The binder covers a largely helical surface of dephospho-CoA kinase from Flavobacteriales, where hydrophobic side chains lie among charged and polar ones.

Target sequence: MKIIGLTGGIGSGKSTVLELFKFLGVKTYSADESAKKLVNTDPYLINLIKSSFGDNIYDKGILNSRKLSKIVFEDTEKLKLLNSIIHPAVAKDFKLFLNSNNEDYIVKEAAIIFETKSENSYDKIIFIQAPLEIRIERVMNRDNISREEVMKRINNQLDENLIIDKCDYVIRNENIEDLEDKVLSIHLDLKA

The starting design is a 63-residue minibinder with four helices: MSEELKNLLRSLNPRAFEKIFEEIGDDKEKRRELAEEFFEEFGEDKFFIFLFFSEYYLEKKEQ

This is the structural model for those sequences.
């Protein structure tokens, strides 16, 4: 079973591509979504968090993430402690996900791959690319901000020209029909 | 929180977490204010992303 990384810059349409893979029946994984679920559903993890941060970090069985945020922003040692609890739980959950699936491949959503030099963690990498002007308009409309603000965010990301050659697949997200065809093509290639 | 730092966070650049703590240092009052601004601006979903990106920053500090 292959682990396929899916990444792209802001406004590239990564979530749309992820949904297209899901419509093809591909299993997908997101570590941050798993963490959000586990902190409210895994009794062992909940008890570890309570014993480390106090029982009142939970309100009616739901993690008070605002209160936890204050604690870990104020104290780097508390941030280290929280990571030491959550990361192993997510790693175990990901292993269970892999073991419960007998697929040719799965897609792991990754907000960052090359920024953390984690490209060797994947069998293949898919990069989502969109024309600059389309990305700008999407982010301007989504977040209600100026063009200059969007350009600052885009300029703070790695240059796509530096990373495209390291990716096994590049999807150019210009319209939905081309996107569907490209996703299907990649799907058939990964199953071969 | 400066607009430059907010834009780094919005771009999901893990170096934003280095800059968060470099810019405000160990001042607990400024860190508390930052936590409120972060949560008001970005919400719960970005907090979990922050946790995973912060590991990158913490590993660099242990060098």
């Amino acid at each position: 079973m292959k682990i396929i990384g899916l990444t792209g810059g802001i406004g590239s349409g990564k979530s749309t591509v992820l949904e297209l893979f899901k419509f093809l029946g591909v299993k997908t994984y997101s570590a941050d979504e798993s963490a959000k679920k586990l902190v409210n559903t895994d009794p062992y993890l909940i008890n570890l968090i309570k014993s480390s941060f106090g029982d009142n970090i939970y309100d009616k069985g739901i993690l008070n993430s605002r209160k936890l945020s204050k604690i870990v922003f104020e104290d780097t040692e508390k941030l280290k402690l929280l990571n030491s609890i959550i990361h192993p739980a997510v790693a175990k959950d990901f292993k269970l996900f892999l073991n419960s699936n007998n697929e040719d491949y799965i897609v792991k959503e990754a907000a960052i791959i090359f920024e953390t030099k984690s490209e060797n963690s994947y069998d293949k990498i898919i990069f989502i690319q969109a024309p600059l002007e389309i990305r700008i308009e999407r982010v301007m409309n989504r977040d209600n901000i100026s063009r200059e603000e969007v350009m600052k965010r885009i300029n703070n990301q790695l240059d796509e020209n530096l990373i495209i050659d390291k990716c096994d697949y590049v999807i150019r997200n210009e319209n939905i029909e081309d996107l569907e065809d490209k996703v299907l093509s990649i799907h058939l290639d990964l199953k071969a | 929180m400066s607009e430059e730092l907010k834009n780094l966070l919005r771009s999901l650049n893990p170096r934003a977490f280095e800059k968060i703590f470099e810019e405000i240092g160990d001042d607990k009052e400024k860190r508390r204010e930052l936590a409120e601004e972060f949560f008001e601006e970005f919400g719960e979903d970005k907090f979990f992303i922050f946790l995973f990106f912060s590991e990158y920053y913490l590993e660099k500090k242990e060098q």

Every structure and every effect on binding described here is computed, not measured.

In round 1, p.Asn7Asp/p.Arg15Lys/p.Phe52Glu is predicted to bind better than the starting design. Binder position 7, in helix 1, trades contact with target Arg153 for a salt bridge to Lys152, despite nearby Glu149. Binder Lys15 only grazes the target, and Glu52 gives up phenylalanine's contacts with target Ala31, Asp32, Ala35 and Val90. The new charge pair may outweigh that loss. All three replacements carry forward.

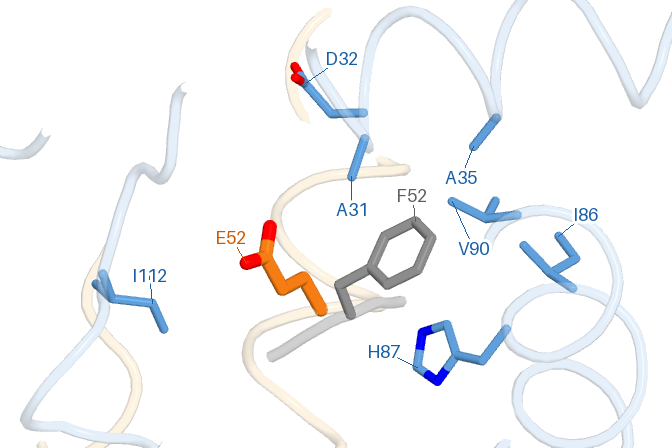
Binder p.Phe52Glu near target Asp32, His87 and Ile112, with the old side chain gray, the new one orange and target residues blue. Dashes in these pictures mark polar contacts in a single prediction; the description keeps to bonds found in a majority of the models.

In round 2, calculations indicate that p.Phe17Leu/p.Ala35Tyr/p.Leu51Asn strongly disfavors complex formation, and no reliable complex emerges. Binder Ala35 lies against target Phe73, where tyrosine may not fit, while asparagine would put a polar group against target Leu82. Binder Phe17 has no steady target contact to lose.

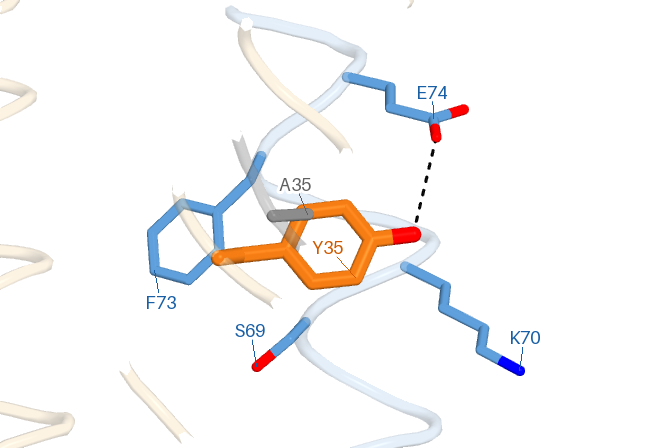
Binder p.Ala35Tyr beside target Lys70 and Phe73.

In round 3, the model suggests that p.Arg32Glu/p.Phe39Trp/p.Phe47Met loosens binding relative to the best design so far. Reversing the charge at binder position 32 turns a salt bridge with target Glu74 into likely repulsion. Binder Trp39 keeps target Arg66 and adds Ser65, but Met47 reaches only Ser65, abandoning the ring's contacts with target Leu68, Ser69, Val72 and Leu82.

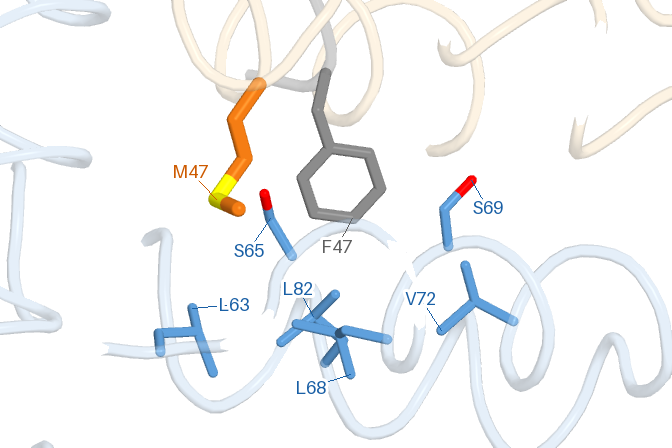
Binder p.Phe47Met among target Ser65, Leu68, Val72 and Leu82.

In round 4, p.Arg10His/p.Phe48Asp/p.Leu51Thr is expected to bind far more weakly, and its placement is uncertain. The original binder side chains touch target Arg153 (Arg10), Ala35, Lys36 and Val39 (Phe48), and Leu82 (Leu51). Making the last two smaller and more polar probably strips hydrophobic surface from helix 4.

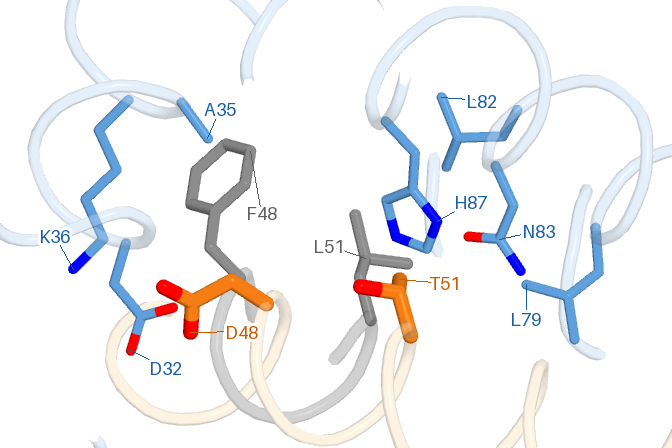
Binder p.Phe48Asp/p.Leu51Thr near target Ala35, Lys36 and Leu82.

In round 5, p.Ala16Ser/p.Ile49Leu/p.Glu55Asp seems not to matter for predicted binding. Binder Ser16 brushes target Asn156, and position 49 shifts from target Asp32 to Ala111. The shorter binder Asp55 keeps the hydrogen bond to target His87 and adds one to Asn83. With no net gain, the round 1 design stays.

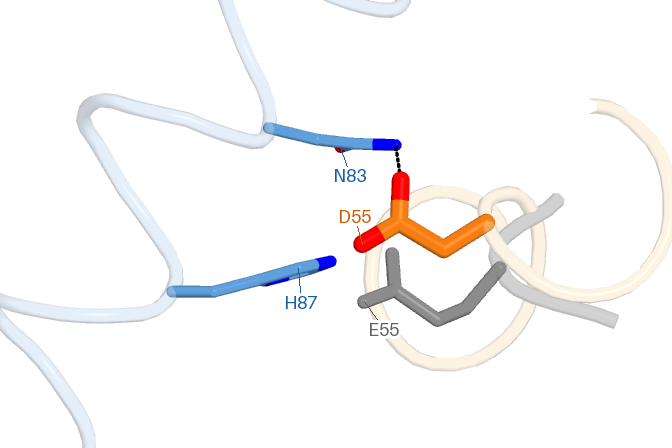
Binder p.Glu55Asp with target Asn83 and His87.

In round 6, with p.Arg31Met/p.Phe48Asp/p.Glu55Asn, predicted binding drops sharply. Binder Met31 still touches target Phe73 but cannot make arginine's hydrogen bonds to that residue's backbone and to Thr76. Binder Asp48 leaves the hydrophobic patch and meets the like charge of target Asp32, while Asn55 loses the hydrogen bond to target His87. Each could contribute.

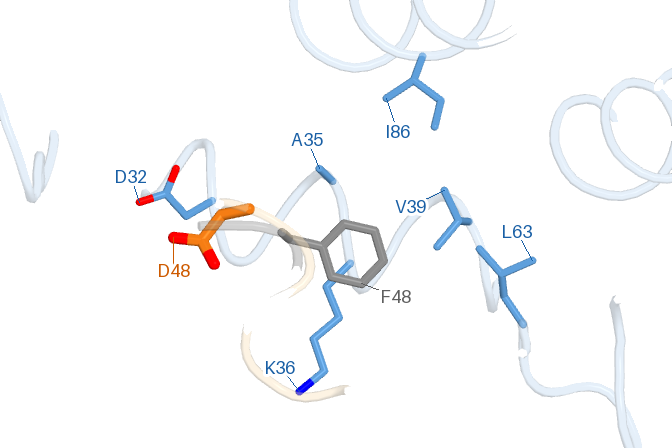
Binder p.Phe48Asp near target Asp32, Ala35 and Val39.

In round 7, p.Ile49Leu/p.Phe53Met/p.Glu55Asp is modelled as a better binder than the best design so far, and carries forward. Binder Leu49 again meets target Ala111, and the backbone of Leu51 gains a hydrogen bond to target Asn83. Yet binder Met53 and Asp55 touch the target only lightly, so contacts explain little. Comparison with round 5 suggests that either Met53 helps or Ser16 masks a benefit of the shared replacements.

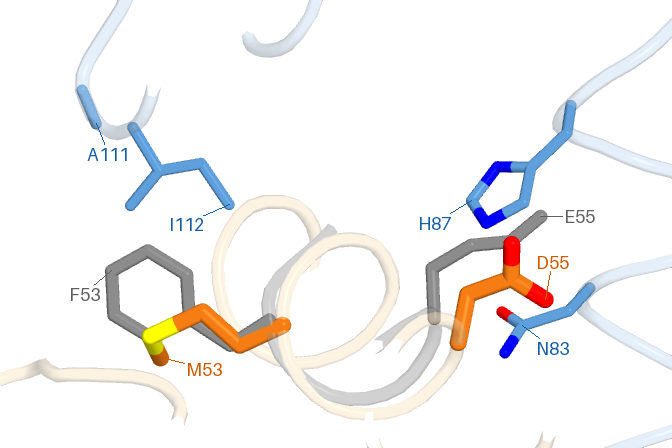
Binder p.Phe53Met/p.Glu55Asp near target Asn83, His87 and Ile112.

In round 8, calculations indicate that p.Lys28His/p.Leu49Phe/p.Asp55Glu disfavors complex formation. Binder position 28 still skims target Glu74, Phe49 keeps Ala111, and Glu55 regains its hydrogen bond to target His87. These contacts do not account for the decline, though the ring at position 49 may be too bulky.

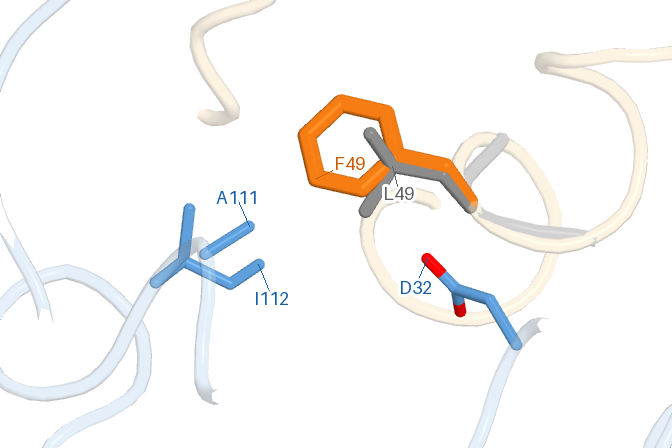
Binder p.Leu49Phe near target Asp32, Ala111 and Ile112.

In round 9, modelling suggests that p.Phe38Asn/p.Phe50Gly/p.Glu62Ala greatly loosens binding, leaving no dependable arrangement. Both binder phenylalanines normally rest against target Phe73, with Phe50 also covering Leu79, and binder Glu62 pairs with target Lys80. The variant removes two rings and a salt bridge, and glycine may also destabilize helix 4.

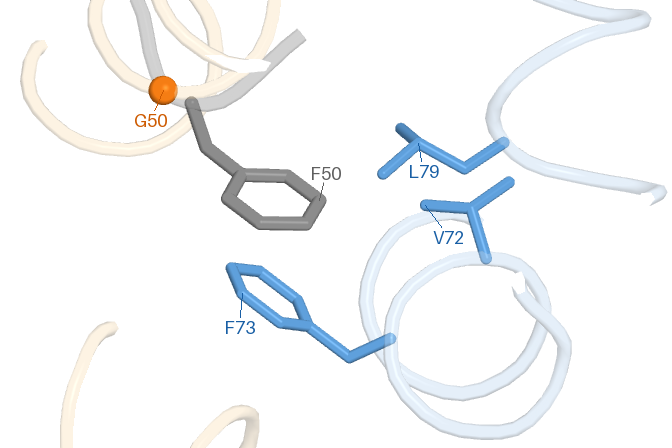
Binder p.Phe50Gly beside target Val72, Phe73 and Leu79.

In round 10, p.Pro14Leu/p.Phe39His/p.Phe48Ala is expected to bind much more weakly. Binder position 14 loses target Ile112, while His39 gains hydrogen bonds to target Ser65 and Ser69. Binder Ala48 meets target Asp32 but no longer reaches Ala35, Lys36 or Val39. Since alanine is uncharged, lost hydrophobic bulk may be the problem it shares with aspartate here.

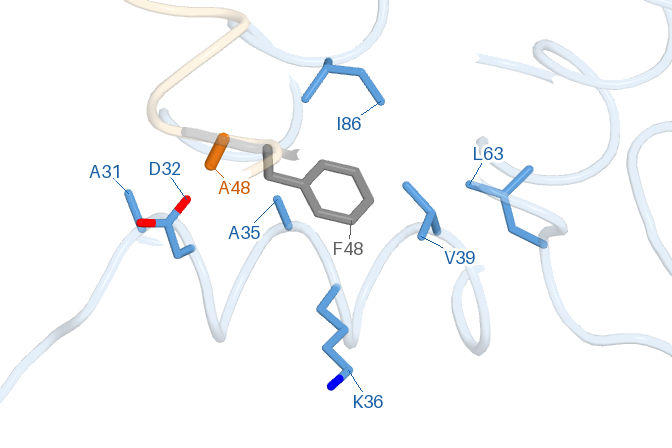
Binder p.Phe48Ala near target Asp32, Ala35, Lys36 and Val39.

In round 11, p.Phe39Leu/p.Glu44Tyr/p.Glu52Tyr seems to hurt predicted binding badly. Binder Leu39 spreads from target Arg66 to Ser69 and Lys70, Tyr44 adds target Lys36, and Tyr52 hydrogen-bonds to target Thr116. These gains leave the decline unexplained: more contact need not mean a better interface.

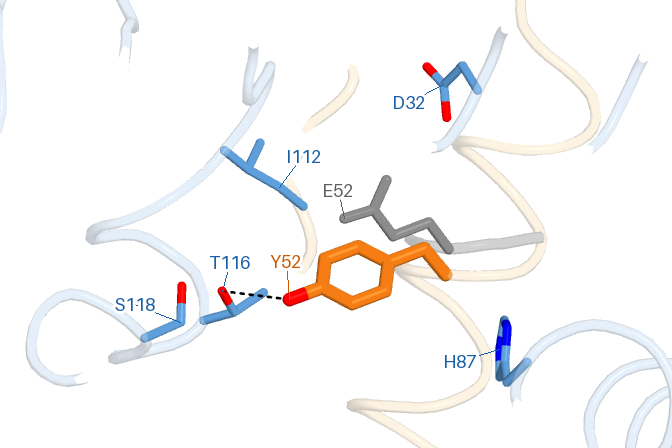
Binder p.Glu52Tyr near target Asp32, Ile112 and Thr116.

In round 12, with p.Ser11Ala/p.Phe17Ile/p.Tyr56Leu, predicted binding goes up, and all three replacements are kept. Binder Ala11, like serine, only brushes target Arg153 and Asn156, position 17 still lacks steady target contact, and Leu56 just reaches target Glu115. The benefit may lie in the binder's own fold, since alanine favors helices, but the contacts cannot tell us.

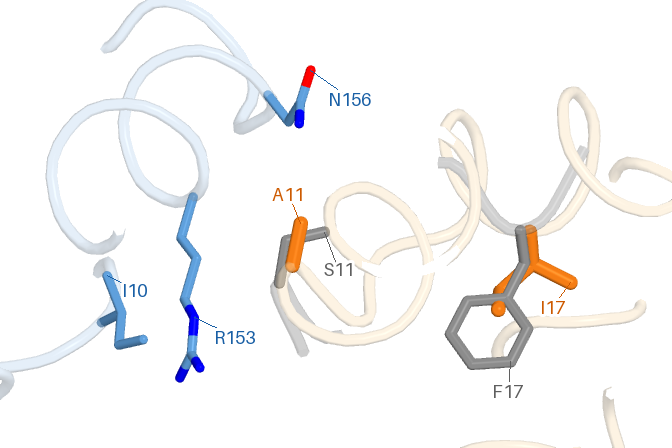
Binder p.Ser11Ala/p.Phe17Ile, shown with target Ile10, Arg153 and Asn156.

In round 13, p.Glu41Trp/p.Leu49Tyr/p.Leu51Tyr is predicted to be a far worse binder, with no trustworthy placement. Tryptophan cannot keep binder Glu41's salt bridge to target Arg153, and the tyrosines may crowd target Ala111 and Leu82. Smaller and larger polar residues at binder position 51 both accompany steep declines, suggesting that leucine fits closely.

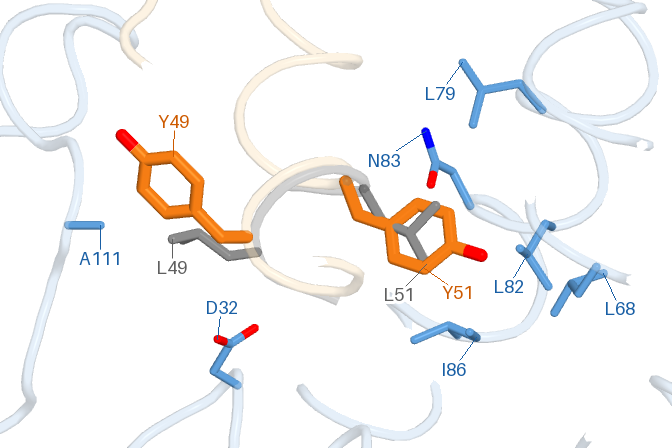
Binder p.Leu49Tyr/p.Leu51Tyr near target Leu82, Asn83 and Ala111.

In round 14, calculations indicate that p.Asn13Pro/p.Leu34Ile/p.Phe39Arg strongly disfavors complex formation, again without a credible complex. Proline could constrain the binder loop beside target Asn156, branched Ile34 could disturb contact with target Phe73, and binder Arg39 would bring positive charge toward target Arg66.

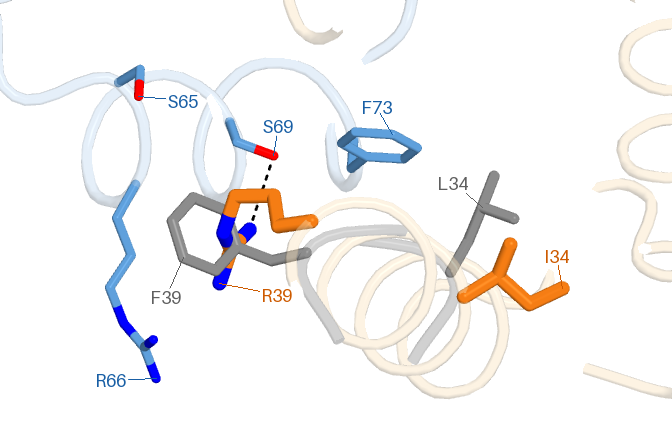
Binder p.Leu34Ile/p.Phe39Arg near target Arg66 and Phe73.

In round 15, the modelled complex suggests that p.Arg10Phe/p.Phe21Tyr/p.Phe39Leu loosens binding considerably. Binder Phe10 keeps contact with target Arg153 but forfeits the salt bridge to Glu149. Binder Tyr21 loses target Phe73 and only skims Thr76 and Leu79, while Leu39 retains Arg66. The lost charge pair and aromatic contact are plausible causes.

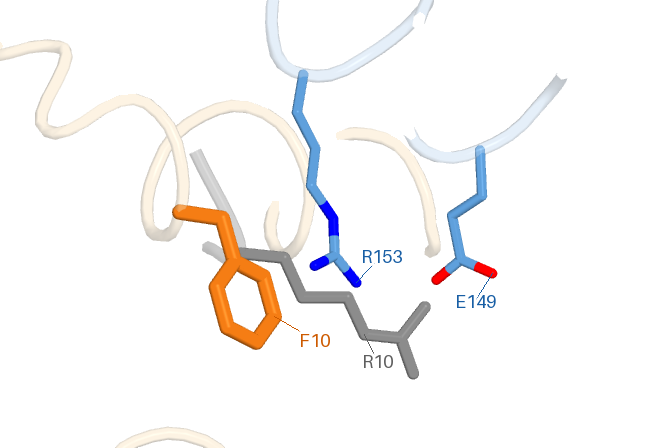
Binder p.Arg10Phe beside target Glu149 and Arg153.

The best design overall combines the replacements from rounds 1, 7 and 12. It has a confidently modelled interface and is predicted to bind far better than the start.

Its sequence is: MSEELKDLLRALNPKAIEKIFEEIGDDKEKRRELAEEFFEEFGEDKFFLFLEMSDLYLEKKEQ

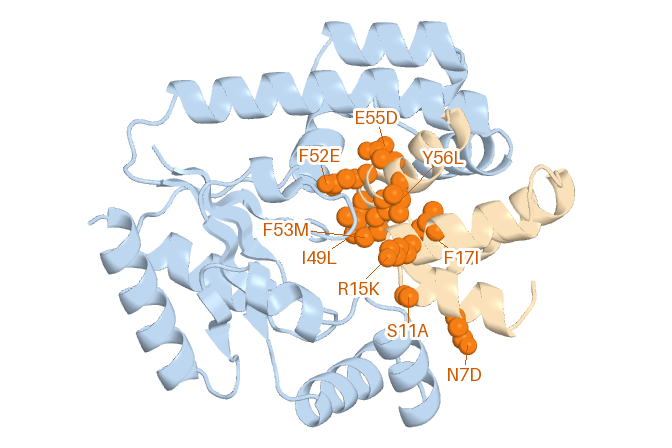
The whole final complex, with the target pale blue, the binder pale orange and side chains that differ from the start as orange spheres.

Because replacements come in groups, advice about single positions remains inference. The predictions favor a hydrophobic center: binder Phe21, Leu34, a small Ala35, Phe38 and Phe50 around target Phe73, Phe47 and Leu51 against target Leu82, and Phe48 over target Ala35 and Val39. They also favor keeping binder Phe39 beside target Arg66, since every variant replacing it fares worse.

Around that center, the favored design matches charges: binder Asp7 with target Lys152, Arg10 with Glu149, Glu41 with Arg153, Asp45 with Lys36 and Glu62 with Lys80. Binder Arg31 supplies hydrogen bonds to target Phe73 and Thr76, and Asp55 to target Asn83 and His87. The predictions argue against shrinking the central aromatic side chains or making them polar, placing large rings at binder positions 35, 49, 51 or 52, and setting like charges against target Asp32, Arg66 or Glu74 at binder positions 48, 39 or 32, respectively.